Q: The target is the bacterial ribonuclease VapC: MVWPDAREPCLLERFRAHSPLELALCSIVRAELLWGARNSRRVAENVERVRLFAEPLSSLPFDDDCAEHYSVIRADLAARGTPIGPNDTLIAAIALATNAVLVTRNQREFQRVENLQIEHW

The starting nanobody is: QVQLQESGGGLVQPGGSLRLSCAASGFTIEYSLMSWVRQAPGEGREWVSSILVAVDIPYYADSVKGRFTIARDNVKNTLYLLMDSLKSDDTAVYYCARISASRGESDSWGQGTQVTVSS

Modelled complex:
Amino acid sequence: MVWPDAREPCLLERFRAHSPLELALCSIVRAELLWGARNSRRVAENVERVRLFAEPLSSLPFDDDCAEHYSVIRADLAARGTPIGPNDTLIAAIALATNAVLVTRNQREFQRVENLQIEHW
Amino acid sequence: QVQLQESGGGLVQPGGSLRLSCAASGFTIEYSLMSWVRQAPGEGREWVSSILVAVDIPYYADSVKGRFTIARDNVKNTLYLLMDSLKSDDTAVYYCARISASRGESDSWGQGTQVTVSS
């Protein structure tokens, strides 16, 4: 699947007692994909493709618990002089708050985040 | 209407191979999270493998990693499970399923295909 005007999505992965695999798309990545679709030549078609892709996935929002994690992540990275992209910080916060594994093709910056579990796809 | 039809099961000796197929109709597997689930006699359902078809990301239970391969053909709207190095513990009815987004549970099932591994 080709992602118009957006980087390749990362996913959040969890294992639960009654369902051995849960895949989720956090709201930040959903926003990035939808923005890419609306910035494309075929807006209606590409928005529908994003919705179809997201349909089998759970959704994880950035809430106040995520904000607590975000503050710790951002303070730590700033103290070490190794900031990451602002959206990546939000994504990492969601992954930590939900105890999820971040599945991504672009692990370079995310590796700077302490305690974040990362899988390459 | 959504339909899933499994096939390809059978009797094999330990170490043998089988390919299961799941023909889907009433929806497009391309935008689905598709799974294989198995059930041995007197046991609950056991998740085997899943694939997020749109991005071709496969997942496997530890018990089958390295022996089973999940695959798909979007043109034929068909899911596959390639099973190698079969063991007696793999004996079960194998079901193809579409996974519910919010719970990670199946919301559509086929009728199943029997796989029996015995010497």

A: Every structure and binding outcome here is computed rather than measured.

Q: Is the nanobody with Val55Tyr + Ser102Glu expected to keep, gain or lose binding?

A: It is predicted to lose binding. Binder Val55 rests against target Phe53 and Trp121, while binder Ser102 has no stable partner. The variant cannot be placed reliably, so crowding by the larger tyrosine is only a guess.

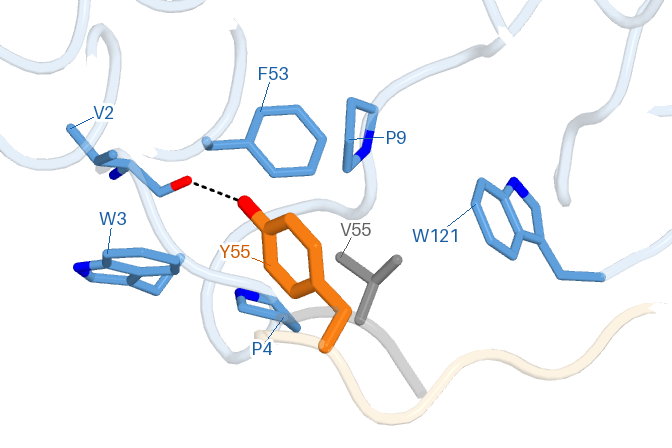
Val55Tyr is shown with the old side chain gray, the new one orange and target residues, including Phe53 and Trp121, blue. Only one of the repeated predictions is pictured each time, with dashes for its possible hydrogen bonds; the text follows the consensus of the predictions, so the two can differ.

Q: Does Gly104His bind worse than the working design, still the starting sequence?

A: No, they are predicted to be comparable, and the swap is dropped. Neither residue makes lasting contact with the target.

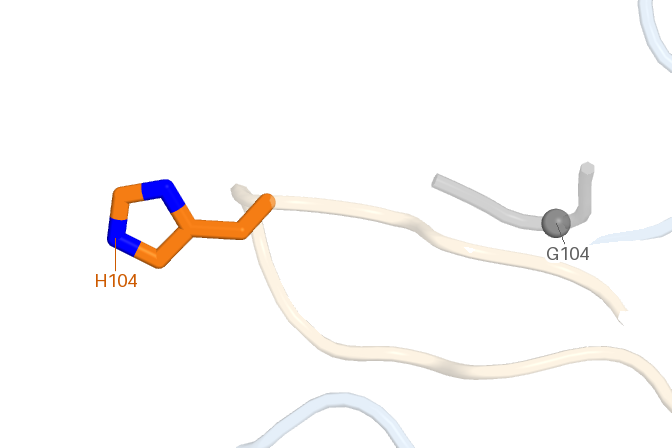
Gly104His is shown with the old binder laid onto the new pose and no target residue close enough to draw.

Q: True or false: Ser32Ala + Ala54Pro would favor binding.

A: False; it is predicted to disfavor binding. Binder Ser32 only grazes target Pro56, but binder Ala54 touches target Phe53 and shares a backbone hydrogen bond with target Met1. Proline lacks an amide hydrogen and restricts the backbone, which might disrupt this, though no reliable pose confirms it.

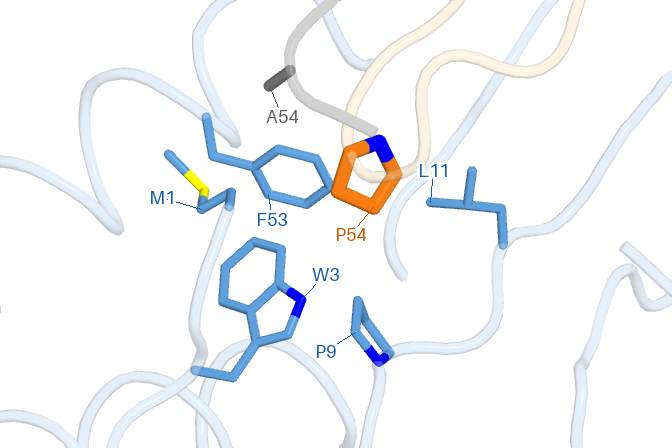
Ala54Pro is laid onto the earlier pose beside target Met1, Trp3 and Phe53.

Q: Briefly, what is the expected effect of Tyr59His?

A: It is expected to diminish binding. Binder Tyr59 lies across target Glu13, Leu21 and Leu23. The variant's placement is uncertain, but a smaller, more polar ring probably covers those leucines less well.

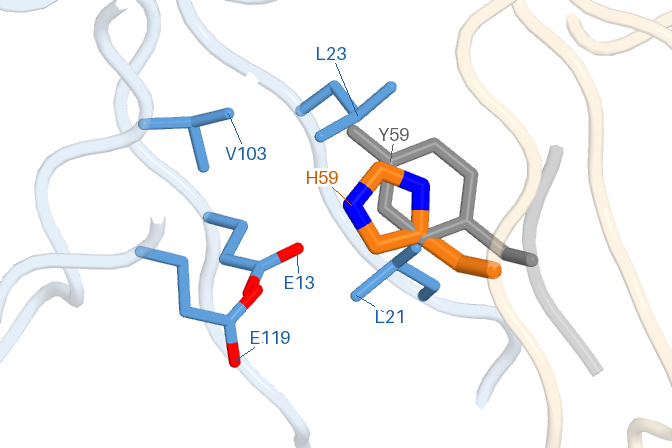
Tyr59His is shown with target Glu13, Leu21 and Leu23.

Q: If the working design acquires Val55Ile + Ala101Tyr, which way does binding move?

A: Nowhere much, by prediction, so neither is kept. Binder Ile55 retains valine's contacts with target Phe53 and Trp121. Binder Ala101 touches target Pro56 and Leu57; tyrosine instead reaches target Leu21, Glu22 and Ser58 and hydrogen-bonds to the backbones of Leu21 and Pro56. The added contacts bring no evident net benefit.

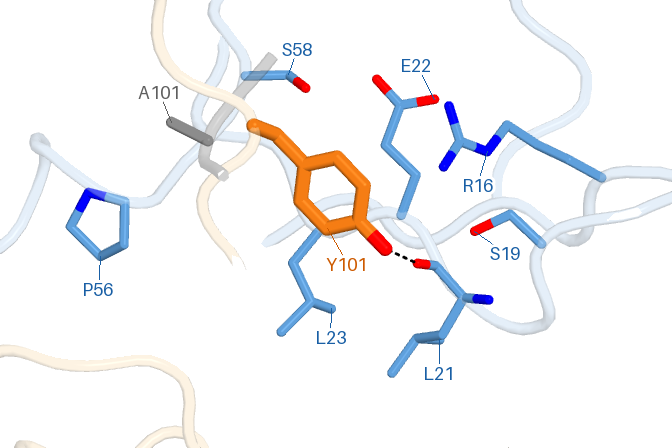
Ala101Tyr is shown with target Leu21, Glu22, Pro56 and Ser58.

Q: Should Ile57Leu + Ala101Asn keep, gain or lose binding?

A: A large gain is predicted, and both swaps enter the working design. Binder Leu57 keeps isoleucine's contact with target Trp121 and adds target Val103, suggesting that branching farther from the backbone suits this hydrophobic patch. Binder Asn101 touches target Leu57 but loses alanine's contact with target Pro56. Neither swap can be credited alone.

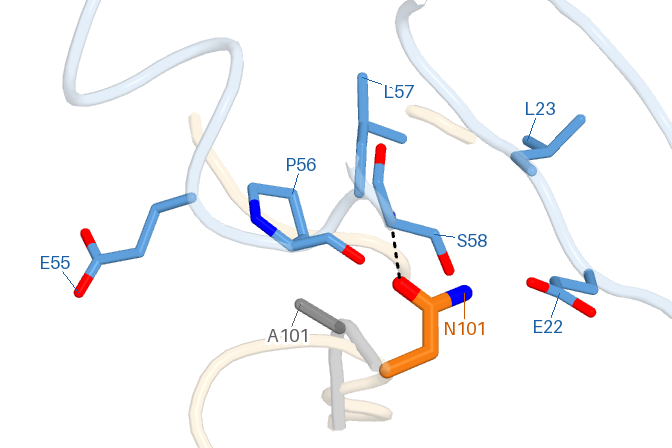
Ala101Asn is shown with target Glu22, Leu23, Pro56 and Leu57.

Q: Is Tyr31Asp + Leu57Trp worse at binding than the working design?

A: Yes, far worse in the prediction, with no dependable pose. Binder Tyr31 normally covers target Met1 and Leu52, nonpolar partners ill suited to aspartate. Tryptophan may also be too bulky for the space beside target Val103 and Trp121.

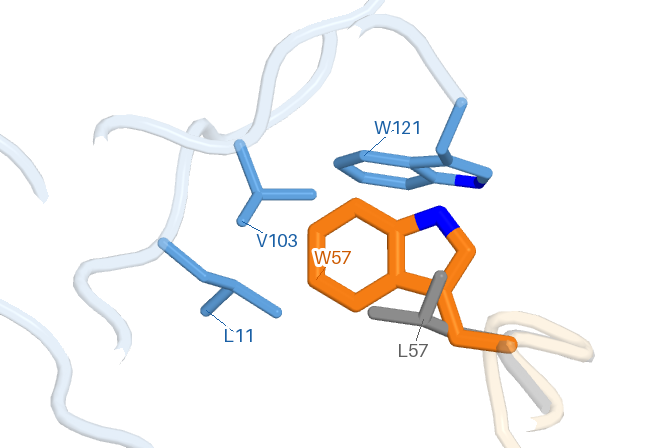
Leu57Trp is laid onto the earlier pose beside target Leu11, Val103 and Trp121.

Q: True or false: Val55Ile alone would favor binding.

A: True, as modelled, and it joins the working design. Both side chains touch target Phe53 and Trp121, so the extra carbon may simply fill the space better. In the earlier neutral round, binder Tyr101 or the different background may have masked this benefit.

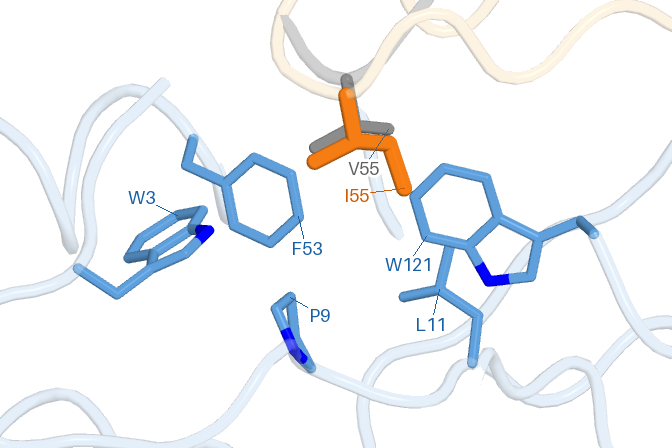
Val55Ile is shown with target Leu11, Phe53 and Trp121.

Q: In short, what should Leu52Tyr + Tyr59Phe do?

A: It is expected to diminish binding. Binder Tyr52 keeps leucine's contacts with target Leu23, Phe53 and Leu57, adding Pro56 and a hydrogen bond to the Phe53 backbone. Binder Trp47 also gains target Pro20 and Leu21. However, binder Tyr59 hydrogen-bonds to target Glu13 in the working design, and phenylalanine preserves only the packing. The missing hydroxyl or the bulk at binder position 52 could be responsible.

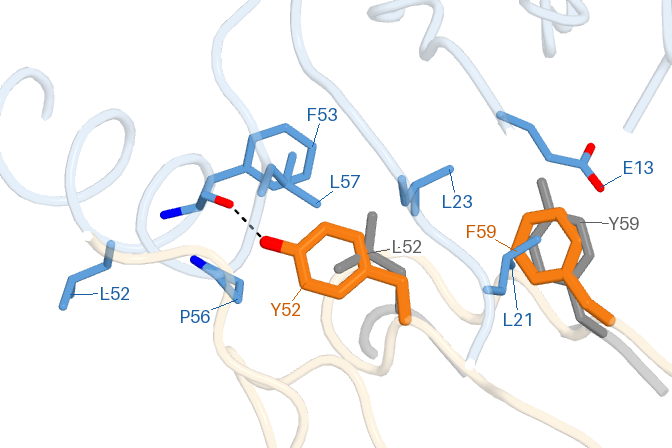
Leu52Tyr + Tyr59Phe is shown with target Glu13, Leu23, Phe53 and Pro56.

Q: Suppose the working design takes on Pro58Ile + Glu105Gly. Where does binding go?

A: Upward, the prediction says, and both are carried forward. Binder Glu105 sits near target Glu55, so glycine plausibly relieves repulsion between negative charges. Binder position 58 has no lasting contact either way, though replacing proline could relax the loop. Binder Leu33, Trp47 and Ala54 also pick up target Leu23, Pro20 and Met1, respectively.

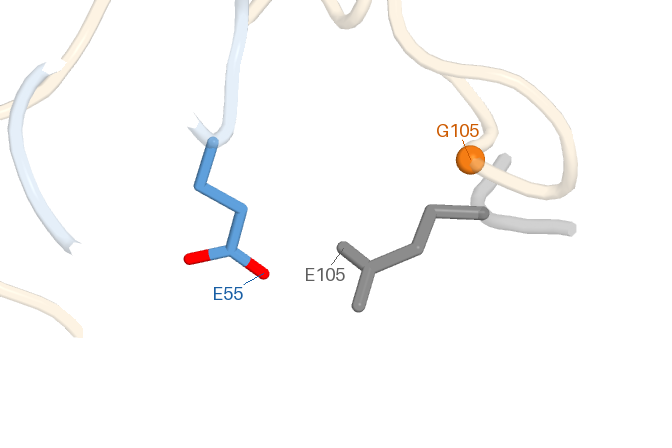
Glu105Gly is shown with target Glu55.

Q: Is Ala54Trp + Asn101Tyr likely to keep, gain or lose binding?

A: It is predicted to lose heavily. Binder Trp54 adds target Trp3 and Arg49 to alanine's partners, but binder Tyr31 loses target Met1. Binder Asn101 by now hydrogen-bonds to the backbones of target Leu23 and Pro56; tyrosine trades the Leu23 bond for bonds to target Pro20 and Leu21. The large rings may displace better interactions than they create.

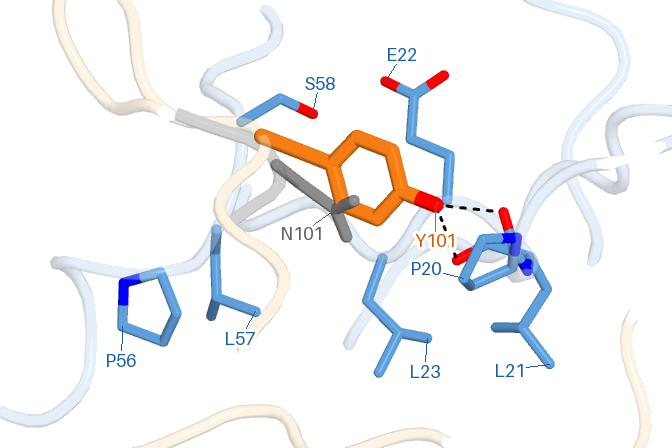
Asn101Tyr is shown with target Pro20, Leu21, Leu23 and Pro56.

Q: Does Leu57Lys bind worse than the working design?

A: Yes, its computed binding is far worse. Binder Leu57 nestles against target Leu23, Val103 and Trp121. Lysine keeps only Trp121 and forms a salt bridge with target Glu119, while binder Ile55 loses its backbone hydrogen bond to target Trp121. The charge pair apparently cannot repay the lost hydrophobic packing.

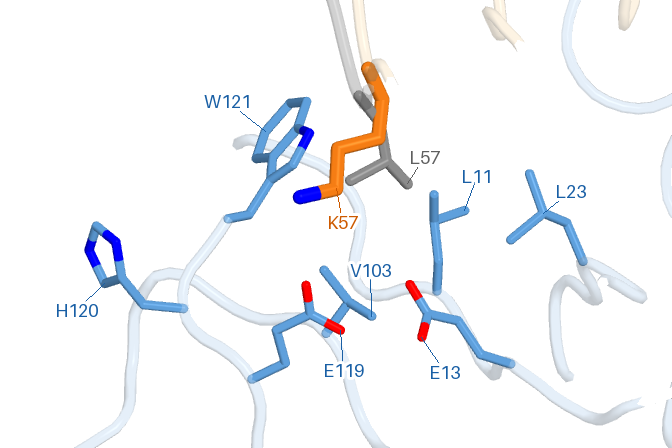
Leu57Lys is shown with target Leu23, Val103, Glu119 and Trp121.

Q: True or false: Leu52Tyr + Tyr59Asn would favor binding.

A: False; weaker binding is predicted. Binder Tyr52 again bonds to the backbone of target Phe53, and binder Ile99 gains target Pro20. Binder Asn59 keeps the hydrogen bond to target Glu13 but lies against Leu21 instead of Glu13 and Leu23. That bond may be insufficient without the ring, though binder Tyr52 could equally be the cause.

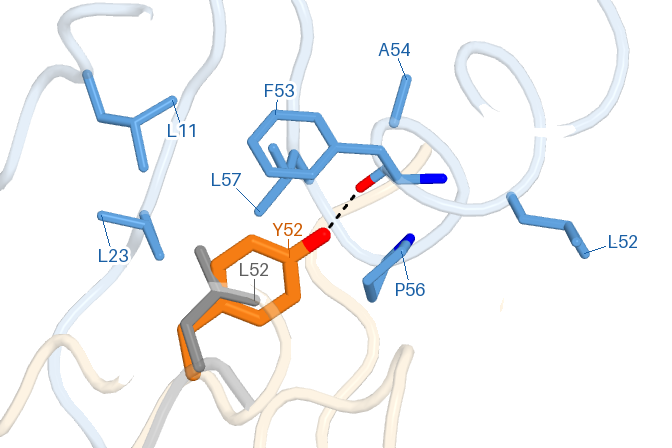
Leu52Tyr is shown with target Leu23, Phe53, Pro56 and Leu57.

Q: What is the short answer on Asp56Ile + Asn101Met?

A: It is expected to diminish binding sharply, and no trustworthy pose emerges. Binder Asp56 only brushes target Trp121. Methionine cannot reproduce binder Asn101's side-chain hydrogen bond to target Leu23, which may explain part of the loss.

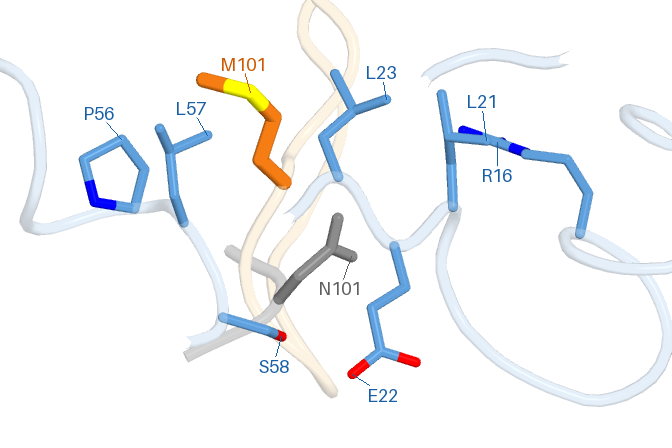
Asn101Met is shown with target Glu22, Leu23 and Pro56.

Q: With Leu57Pro + Ser100Lys, which direction would binding move?

A: Steeply downward, by prediction. Proline probably cannot fill binder Leu57's place against target Leu23, Val103 and Trp121, and may distort the backbone. Binder Ser100 just skims target Glu55 and Pro56; without a credible pose, lysine's effect there is unknown.

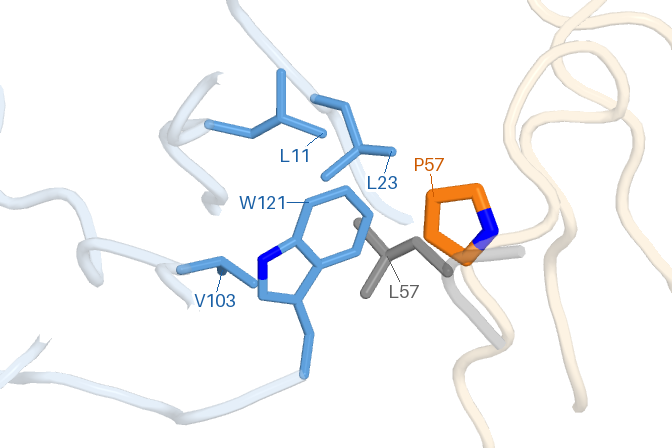
Leu57Pro is shown with target Leu23, Val103 and Trp121.

Q: Would Tyr31Lys + Asp56Trp keep, gain or lose binding?

A: A large loss is predicted, with no settled placement. A charge again replaces the binder ring covering target Met1 and Leu52, which may be costly. So may a bulky tryptophan where aspartate scarcely reaches target Trp121.

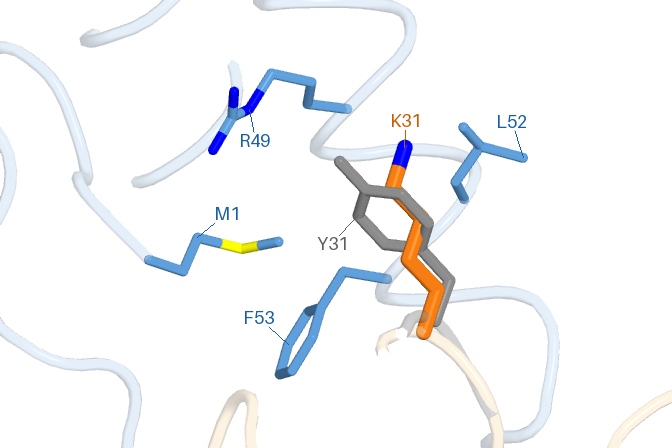
Tyr31Lys is laid onto the earlier pose beside target Met1, Arg49 and Leu52.

Q: Is Ile55Asp + Asn101Glu worse than the working design?

A: Yes, predicted binding is much worse, and the pose is unresolved. Binder Ile55 sits among target Leu11, Phe53 and Trp121, where burying a charge should be expensive. Glutamate at binder position 101 could also repel target Glu22, which the asparagine touches.

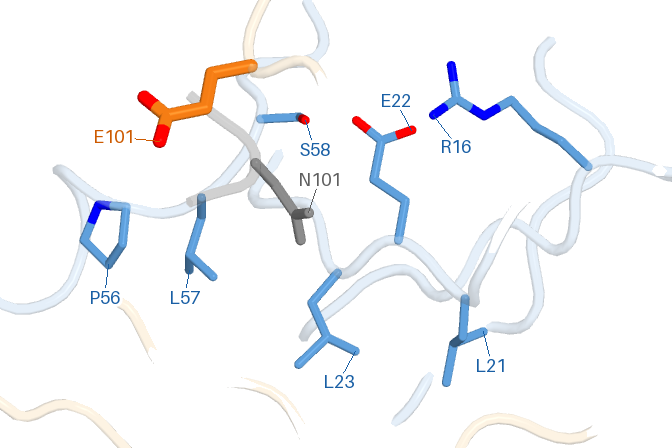
Asn101Glu is shown with target Glu22, Leu23 and Pro56.

Q: In brief, what effect is expected from Tyr59Val + Ser102Tyr?

A: Diminished binding is expected. Binder Val59 hardly reaches target Glu13, losing that hydrogen bond, and binder Tyr102 loses the bond serine now makes to the backbone of target Glu55. Contacts shift elsewhere too: binder Leu57 trades target Leu23 for Leu11, and binder Ile55 gains target Trp3 but loses its bond to Trp121. The lost hydrogen bonds plausibly outweigh the new packing.

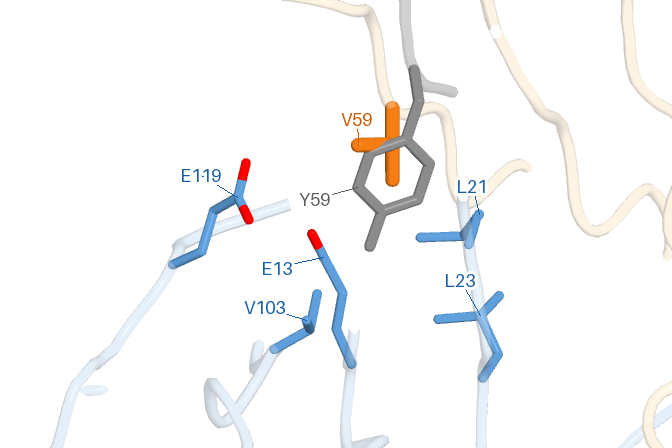
Tyr59Val is shown with target Glu13, Leu23 and Glu119.

Q: If Leu33Thr + Ala54Thr is added, where does binding head?

A: Far downward, as computed. Binder Thr33 gives up leucine's contact with target Leu23 and merely grazes target Pro56. Binder Thr54 keeps alanine's partners, target Met1 and Phe53. Lost hydrophobic cover is one possible cause, and awkward branching at binder position 54 another.

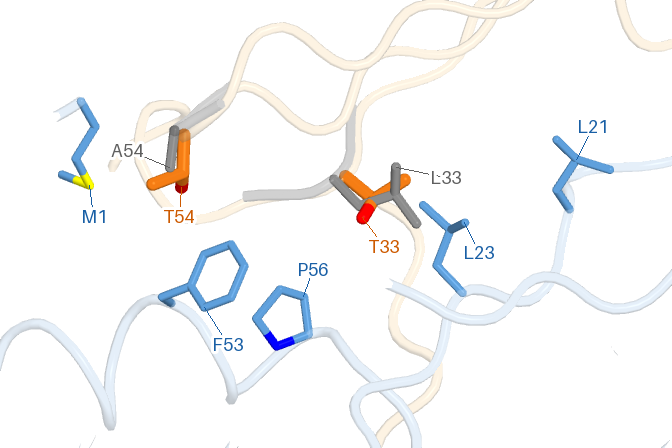
Leu33Thr + Ala54Thr is shown with target Met1, Leu23, Phe53 and Pro56.

Q: Which design ranks best overall?

A: The one carrying Val55Ile + Ile57Leu + Pro58Ile + Ala101Asn + Glu105Gly. It is predicted to bind far better than the start, with a confidently modelled interface: QVQLQESGGGLVQPGGSLRLSCAASGFTIEYSLMSWVRQAPGEGREWVSSILVAIDLIYYADSVKGRFTIARDNVKNTLYLLMDSLKSDDTAVYYCARISNSRGGSDSWGQGTQVTVSS

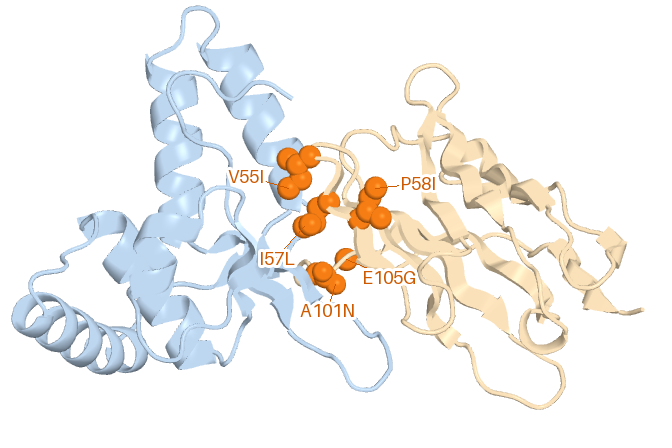
The whole complex shows the target in pale blue, the binder in pale orange and side chains that differ from the start as orange spheres.

Q: What does this target want from a binder?

A: The predictions favor medium-sized hydrophobic side chains in CDR2, with binder Ile55 and Leu57 covering target Leu11, Leu23, Phe53, Val103 and Trp121. Beside them, binder Tyr59 supplies both a ring for packing and a hydroxyl for target Glu13. Single swaps support all three choices.

Paired swaps suggest keeping the binder's aromatic Tyr31, aliphatic Leu33 and Leu52, and small Ala54 against nonpolar target surface. They also favor compact polar residues, binder Asn101 and Ser102, along the target's backbone, and no negative charge at binder position 105.

The predictions discourage charges on the hydrophobic patch, proline at binder positions 54 and 57, and large rings replacing the aliphatic CDR2 residues, even where those rings add contacts.